Interviewer: The target is a fructan hydrolase from Bacteroidales, possibly just one domain of it, and the binder is an antibody Fv.

Target sequence: MSTTIKMWAVFDPEGQPVEWSLRPNEEWCIEDFIGQSSWGNYEKQGHTCRPVRVTIEELPQGEK

Starting design: VH: QVQLVQSGAEVKKPGASVKVSCKASGYTFTSYFMHWVRQAPGQGLEWMGRIFPDSGETKYAPRLQDRVTMTRDTSTSTVYMELSSLRSEDTAVYYCARLSMRERPPPLNKDYWGQGTTVTVSS VL: DVVMTQSPLSLPVTLGQPASISCKSSQSFSNLLGRIVINWFQQRPGQSPRRLIYKGSNLDSGVPDRFSGSGSGTDFTLKISRVEAEDVGVYYCMQMLEIPYTFGQGTRLEIK

Where does the antibody sit?

Designer: On an acidic, largely helical stretch around Glu27, Trp28 and Glu31, and on neighbouring strands carrying the hydrophobic Ile5 and Met7. Target residues have no prefix, while H: and L: mark the antibody's heavy and light chains, each numbered sequentially. All structures and binding outcomes here are computational estimates, not measurements.

Interviewer: The starting design is our template until something improves on it. In CDR-L3, L:Glu98→Tyr replaces a residue that only grazes Lys6. Would you keep it or drop it?

Designer: Drop it; predicted binding suffers. The tyrosine finds no lasting contact, and CDR-L1 loses some packing on Ile5 and Met7. Glutamate may offer a loose attraction to Lys6, but the contacts give no clear explanation.

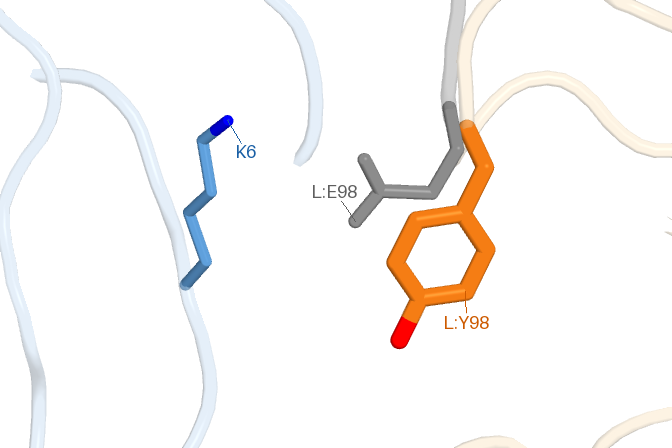
L:Glu98→Tyr beside Lys6, with the old side chain gray, the new one orange and the target blue. Each close-up shows one of several predicted models, with close polar atoms joined by dashes; the text counts only contacts that most of the models share.

Interviewer: In CDR-L1, L:Leu33 rests against Ile5 and Met7. Does L:Leu33→Ile help or hurt?

Designer: Neither, by prediction, so the template stays. Isoleucine keeps both contacts and adds Ile56. This hydrophobic patch seems to accept either shape.

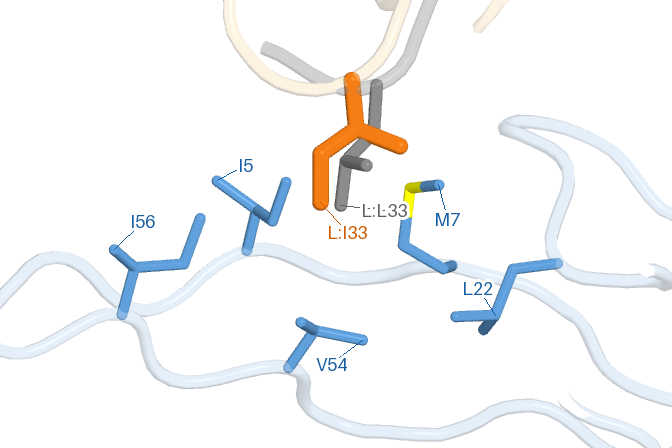
L:Leu33→Ile with Ile5, Met7, Leu22, Val54 and Ile56.

Interviewer: H:Ser31 in CDR-H1 and H:Asp54 in CDR-H2 hydrogen-bond to the backbones of Ser37 and Gly40, respectively. Could H:Ser31→Asp with H:Asp54→Asn weaken the interaction?

Designer: Yes, it is predicted to. H:Asp31 lies against Ile34 and Ser38, and H:Asn54 against Trp39, but both hydrogen bonds disappear, as does the salt bridge from H:Arg102 to Glu31. The packing probably cannot repay those losses, though neither change can be blamed alone.

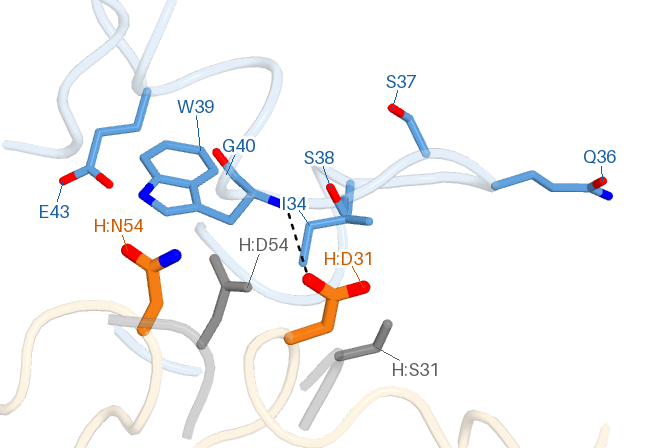
H:Ser31→Asp and H:Asp54→Asn with target residues including Ile34, Ser37, Ser38, Trp39 and Gly40.

Interviewer: In CDR-H3, H:Glu103 touches Trp28 and Asp32, and its backbone bonds to Asp32 despite their like charges. Would you keep H:Glu103→Asp or drop it?

Designer: Keep it; predicted binding improves, and this becomes the template. Aspartate retains the Trp28 contact and backbone bond, and adds a salt bridge to Arg23, while H:Arg104 gains one to Asp32. Being one carbon shorter probably places the charge better, although it remains near Asp32.

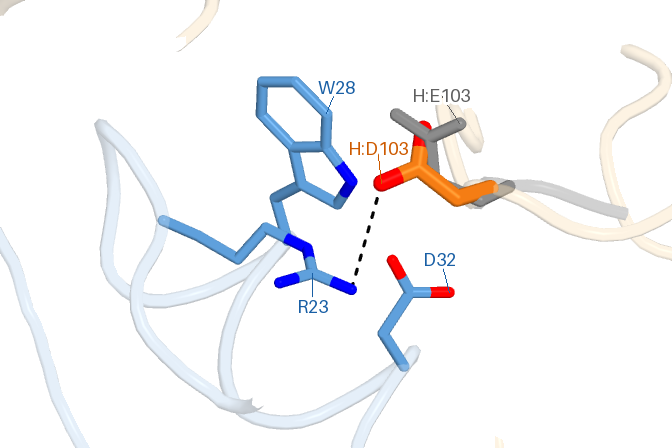
H:Glu103→Asp among Arg23, Trp28 and Asp32.

Interviewer: L:Arg35 in CDR-L1 lies against Ile5, Met7 and Pro24 and bonds to the Lys6 backbone. Does L:Arg35→Met help or hurt?

Designer: Neither, in the model, so arginine stays. Methionine has no stable contact, but L:Leu32 reaches Ile5, L:Leu33 trades Met7 for Pro24, and L:Ile36 meets Trp28. The loop may compensate by repacking.

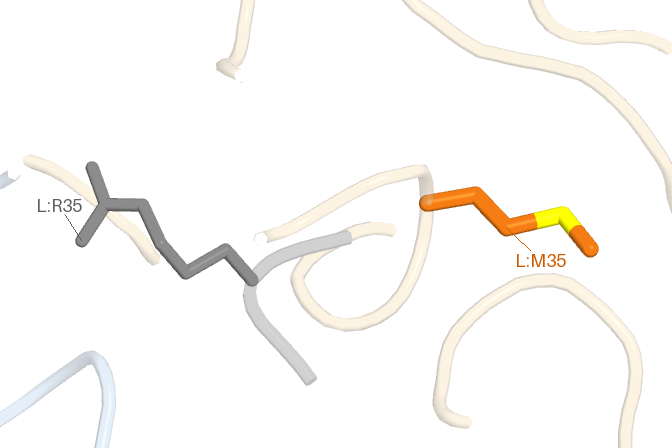
L:Arg35→Met, with the old binder laid onto the new pose and no target residue near enough to draw.

Interviewer: H:Arg102 in CDR-H3 presses against Glu31, forms a salt bridge with it, and bonds to the Glu31 and Gly35 backbones. Could H:Arg102→Lys, together with L:Arg35→Met, weaken the interaction?

Designer: Yes, weaker binding is expected. Lysine keeps the backbone bonds but loses the salt bridge, and methionine again has no partner. Since methionine alone is neutral on this template, lysine is the likelier cause, perhaps because it cannot bridge as many oxygens as arginine's broad tip.

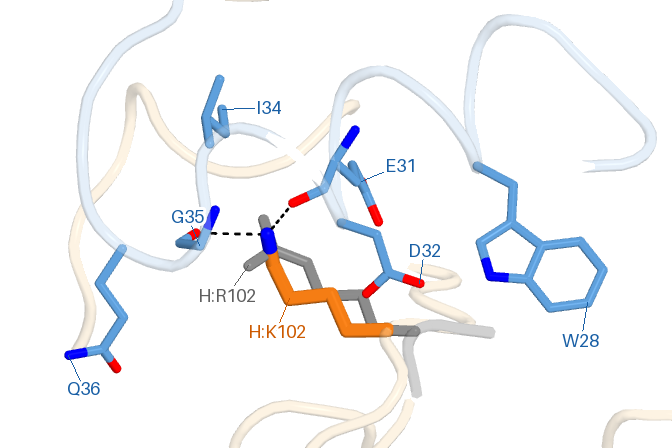
H:Arg102→Lys with Trp28, Glu31, Asp32, Ile34, Gly35 and Gln36.

Interviewer: In CDR-H1, H:Tyr32 touches Glu31, while H:Phe33 covers Glu27, Ile30 and Glu31. Would you keep or drop a design with H:Tyr32→Val and H:Phe33→Trp?

Designer: Drop it; predicted binding suffers badly. Valine hardly reaches Glu31, and tryptophan keeps a backbone bond to Glu31 but loses Ile30. H:Ser31 also loses its bonds to Gln36 and Ser37, although H:Thr28 picks up Gln36. Shrinking one residue while enlarging its neighbour may unseat the loop, but their effects cannot be separated.

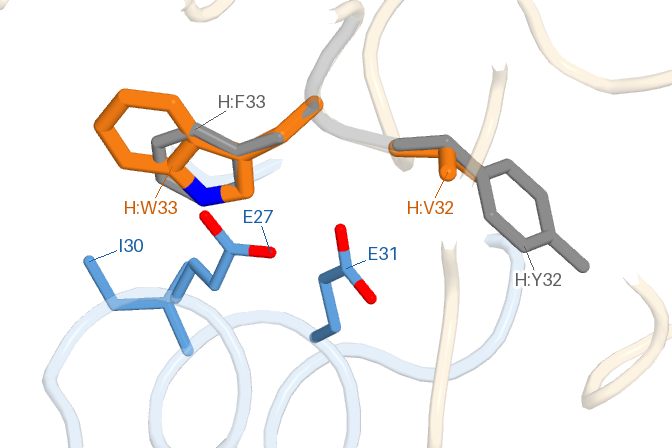
H:Tyr32→Val and H:Phe33→Trp beside Glu27, Ile30 and Glu31.

Interviewer: L:Met96 in CDR-L3 hydrogen-bonds to Asn25 through its own backbone. Does L:Met96→Leu help or hurt?

Designer: Neither; computed binding is similar, and the template stands. Leucine makes the same bond, which presumably depends little on which of these side chains is attached.

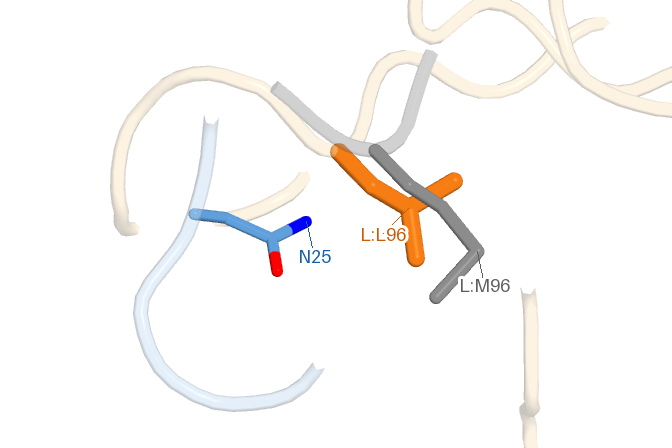
L:Met96→Leu next to Asn25.

Interviewer: H:Ser100 in CDR-H3 hydrogen-bonds to Glu31. Could H:Ser100→Asn weaken the interaction?

Designer: Yes, the prediction is that it does. Asparagine only brushes Glu31, H:Arg102 loses its salt bridge, and L:Arg35 lets go of Ile5 and Lys6. The larger amide probably fits poorly where a compact hydroxyl meets the glutamate.

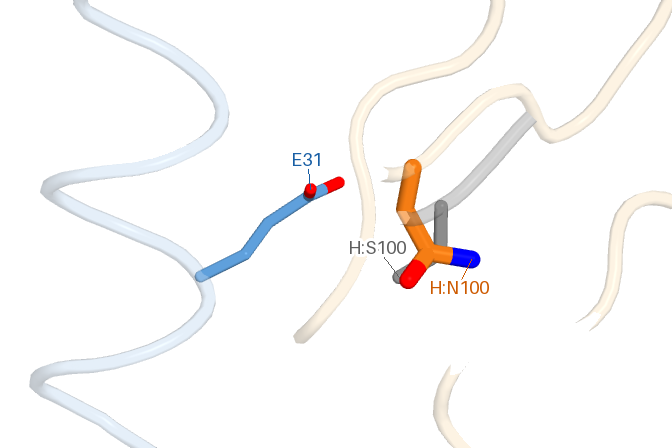
H:Ser100→Asn next to Glu31.

Interviewer: The backbone of H:Met101 in CDR-H3 bonds to Trp28, and L:Arg35 still contacts Ile5, Lys6, Met7 and Pro24. Would you keep or drop H:Met101→Phe with L:Arg35→Lys?

Designer: Drop it; modelled binding suffers. Phenylalanine leans on Trp28 without the backbone bond, while H:Asp103 loses Trp28 and H:Ser100 loses its bond to Glu31. Lysine holds nothing consistently. The ring may crowd CDR-H3, but either change could be responsible.

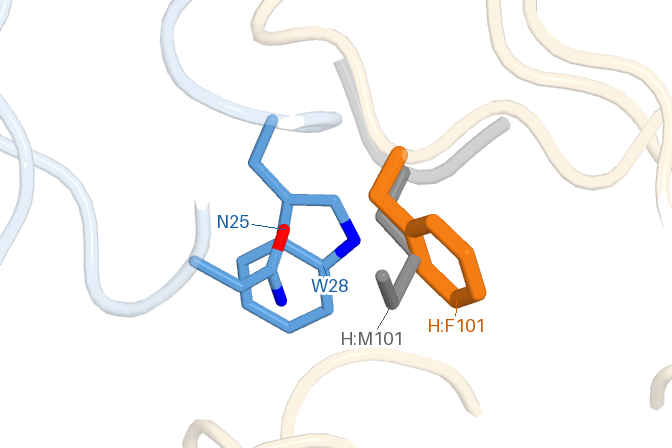
H:Met101→Phe with Asn25 and Trp28.

Interviewer: H:Pro105 in CDR-H3 has no persistent target contact, and L:Val37 in CDR-L1 sits against Pro24. Does pairing H:Pro105→Phe with L:Val37→Pro help or hurt?

Designer: It helps, by prediction, and both join H:Asp103 in the template. Phenylalanine settles on Gly35, while the new proline just skims Trp28. H:Arg104 trades its Asp32 salt bridge for a backbone bond and reaches Trp20, and H:Asp103 packs against Arg23. H:Arg50 loses its salt bridge to Glu26. Glycine's exposed backbone may suit a flat ring, and the proline changes may reshape both loops, but neither change earns the credit alone.

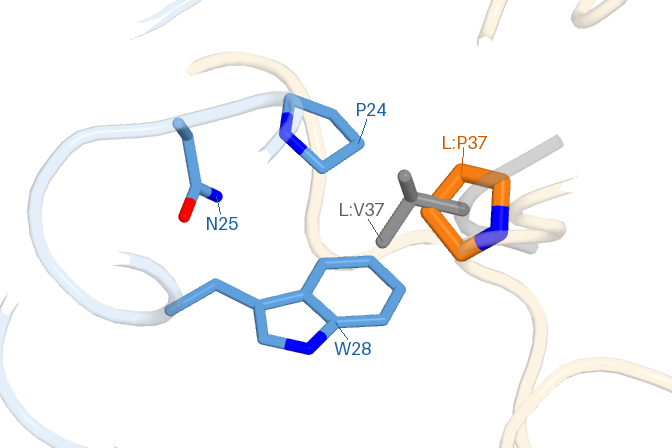
L:Val37→Pro with Pro24, Asn25 and Trp28.

Interviewer: In this template, L:Arg35 rests on Pro24 and Trp28, near the similarly charged Arg23. Could L:Arg35→Met weaken the interaction here?

Designer: Yes, this time it is predicted to. Methionine touches Met7, Arg23, Pro24 and Trp28, yet CDR-H3 loses the H:Arg102 salt bridge, the H:Asp103 packing on Arg23 and the H:Leu108 contact with Gln36. Those losses may outweigh any relief from charge repulsion.

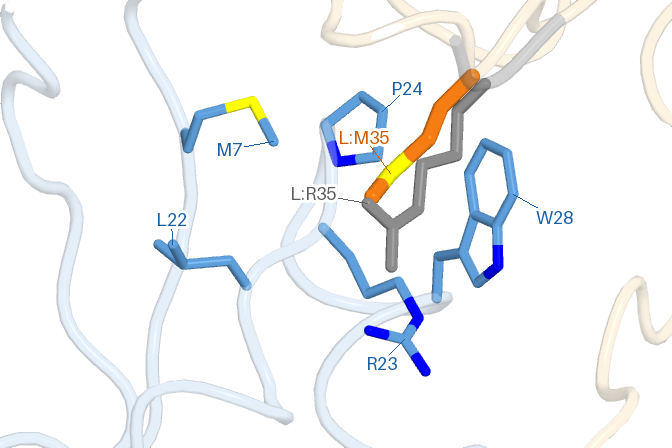
L:Arg35→Met among Met7, Leu22, Arg23, Pro24 and Trp28.

Interviewer: H:Ser100 and H:Arg102 both hold Glu31, and the arginine now also lies against Asp32 and Gly35. Would you keep or drop H:Ser100→Thr with H:Arg102→Lys?

Designer: Drop it; binding is expected to suffer. Threonine scarcely meets Glu31, and lysine retains only the bonds to the Glu31 and Gly35 backbones. A looser hold on the Glu31 carboxylate is the likely cost, though this design alone cannot divide the blame.

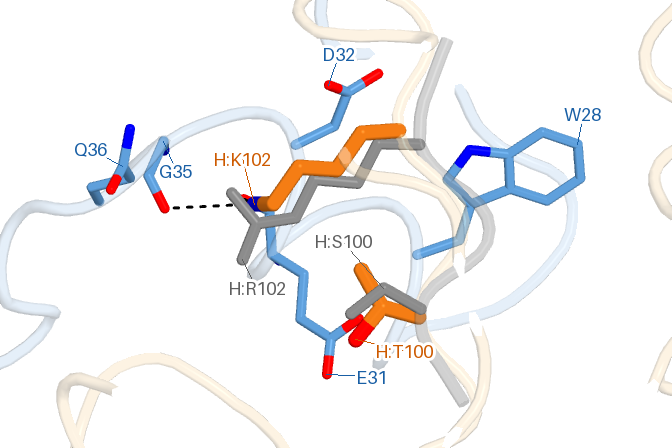
H:Ser100→Thr and H:Arg102→Lys with Trp28, Glu31, Asp32, Gly35 and Gln36.

Interviewer: L:Asn31 in CDR-L1 touches Ile5. Does L:Asn31→Pro help or hurt?

Designer: It hurts a great deal in the prediction. Proline has no regular contact, and although L:Leu32 reaches Ile5 and Ile56, CDR-H3 loses contacts including the H:Arg102 salt bridge. Beyond giving up Ile5, proline's rigid backbone may distort the loop.

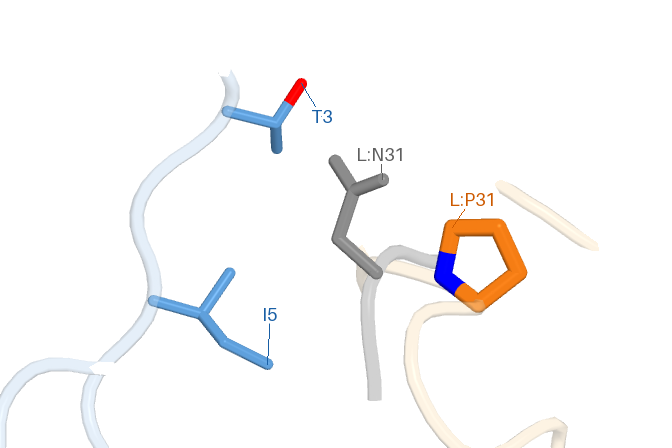
L:Asn31→Pro near Thr3 and Ile5.

Interviewer: At that same Ile5 contact, could L:Asn31→Gln weaken the interaction?

Designer: Yes, modelled binding weakens, though less than with proline. Glutamine also leaves Ile5, which L:Ser30 and L:Leu32 take up, and the H:His35 bond to Glu27 and the H:Arg102 salt bridge disappear. Since glutamine keeps the amide, asparagine's shorter length seems to matter.

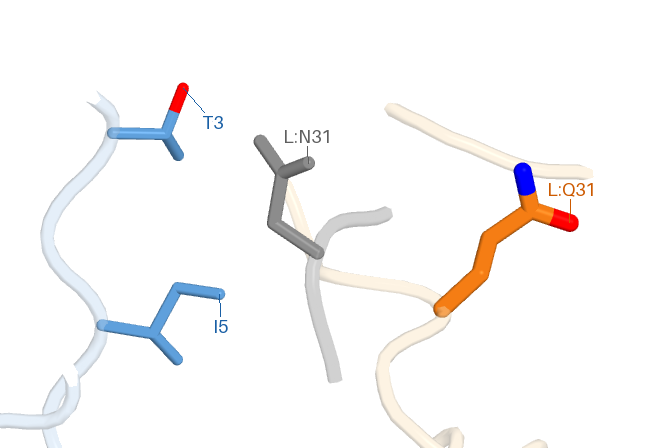
L:Asn31→Gln near Thr3 and Ile5.

Interviewer: Take H:Ser100→Thr alone, where serine bonds to Glu31. Would you keep it or drop it?

Designer: Either way; predicted binding hardly shifts, so the template keeps serine. Threonine's hydroxyl makes the same bond. That suggests its earlier pairing suffers from H:Lys102, or from the combination.

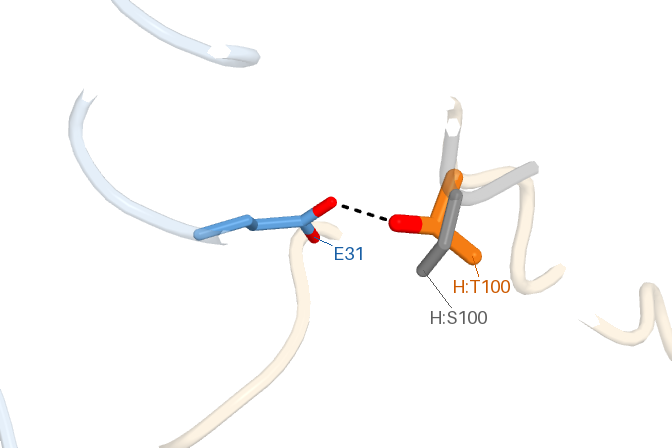
H:Ser100→Thr next to Glu31.

Interviewer: Now combine H:Ser100→Thr, at Glu31, with L:Arg35→Met, at Pro24 and Trp28. Does that help or hurt?

Designer: It hurts predicted binding. Threonine keeps its bond and methionine again adds Met7 and Arg23, but H:Arg102 loses its salt bridge and H:Asp103 its packing on Arg23. The single changes on this template point to methionine.

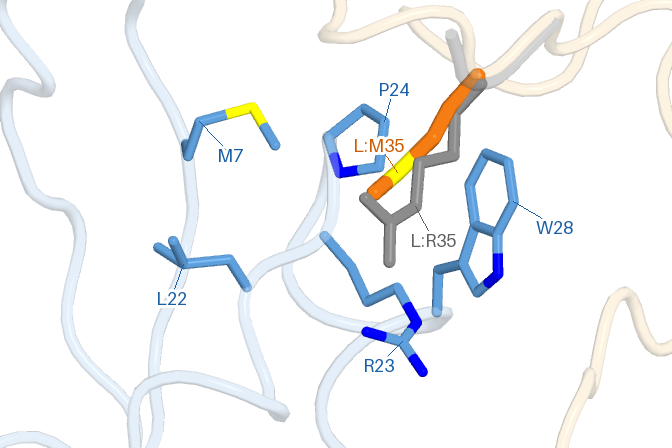
L:Arg35→Met with Met7, Leu22, Arg23, Pro24 and Trp28.

Interviewer: Which design comes out best overall?

Designer: The template carrying H:Glu103→Asp, H:Pro105→Phe and L:Val37→Pro. It is predicted to bind better than the start, with moderate confidence in the modelled interface.

Final design: VH: QVQLVQSGAEVKKPGASVKVSCKASGYTFTSYFMHWVRQAPGQGLEWMGRIFPDSGETKYAPRLQDRVTMTRDTSTSTVYMELSSLRSEDTAVYYCARLSMRDRFPPLNKDYWGQGTTVTVSS VL: DVVMTQSPLSLPVTLGQPASISCKSSQSFSNLLGRIPINWFQQRPGQSPRRLIYKGSNLDSGVPDRFSGSGSGTDFTLKISRVEAEDVGVYYCMQMLEIPYTFGQGTRLEIK

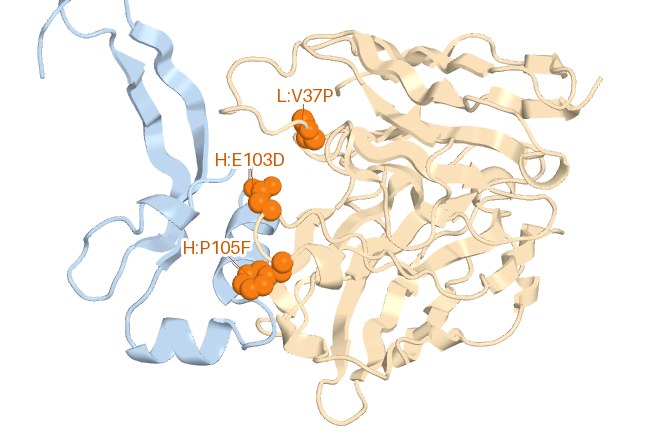
The final complex, with the target pale blue, the binder pale orange and the side chains that differ from the start as orange spheres.

Interviewer: So what does this target want from a binder?

Designer: The predictions favor a precise hold on Glu31, with a small hydroxyl, serine or threonine, at H:100 and arginine at H:102. Every design that loses that arginine's salt bridge fares worse. They also favor the short acid H:Asp103 facing Arg23, and H:Phe105 over Gly35 paired with L:Pro37.

Around that core, the modelled interface uses the aromatic H:Phe33 and H:Phe52 against Ile30, and H:Arg50, H:His35 and L:Tyr101 as polar partners for Glu27. H:Ser31 and H:Asp54 bond to the target's backbone. At the strands, the predictions favor asparagine at L:31 and accept leucine or isoleucine at L:33.

They argue against asparagine at H:100, lysine at H:102, proline or glutamine at L:31, tyrosine at L:98, and H:Val32 paired with H:Trp33. They also favor keeping L:Arg35, since methionine is tolerated on an earlier template but costly on the final one, where its extra packing comes with lost contacts in CDR-H3.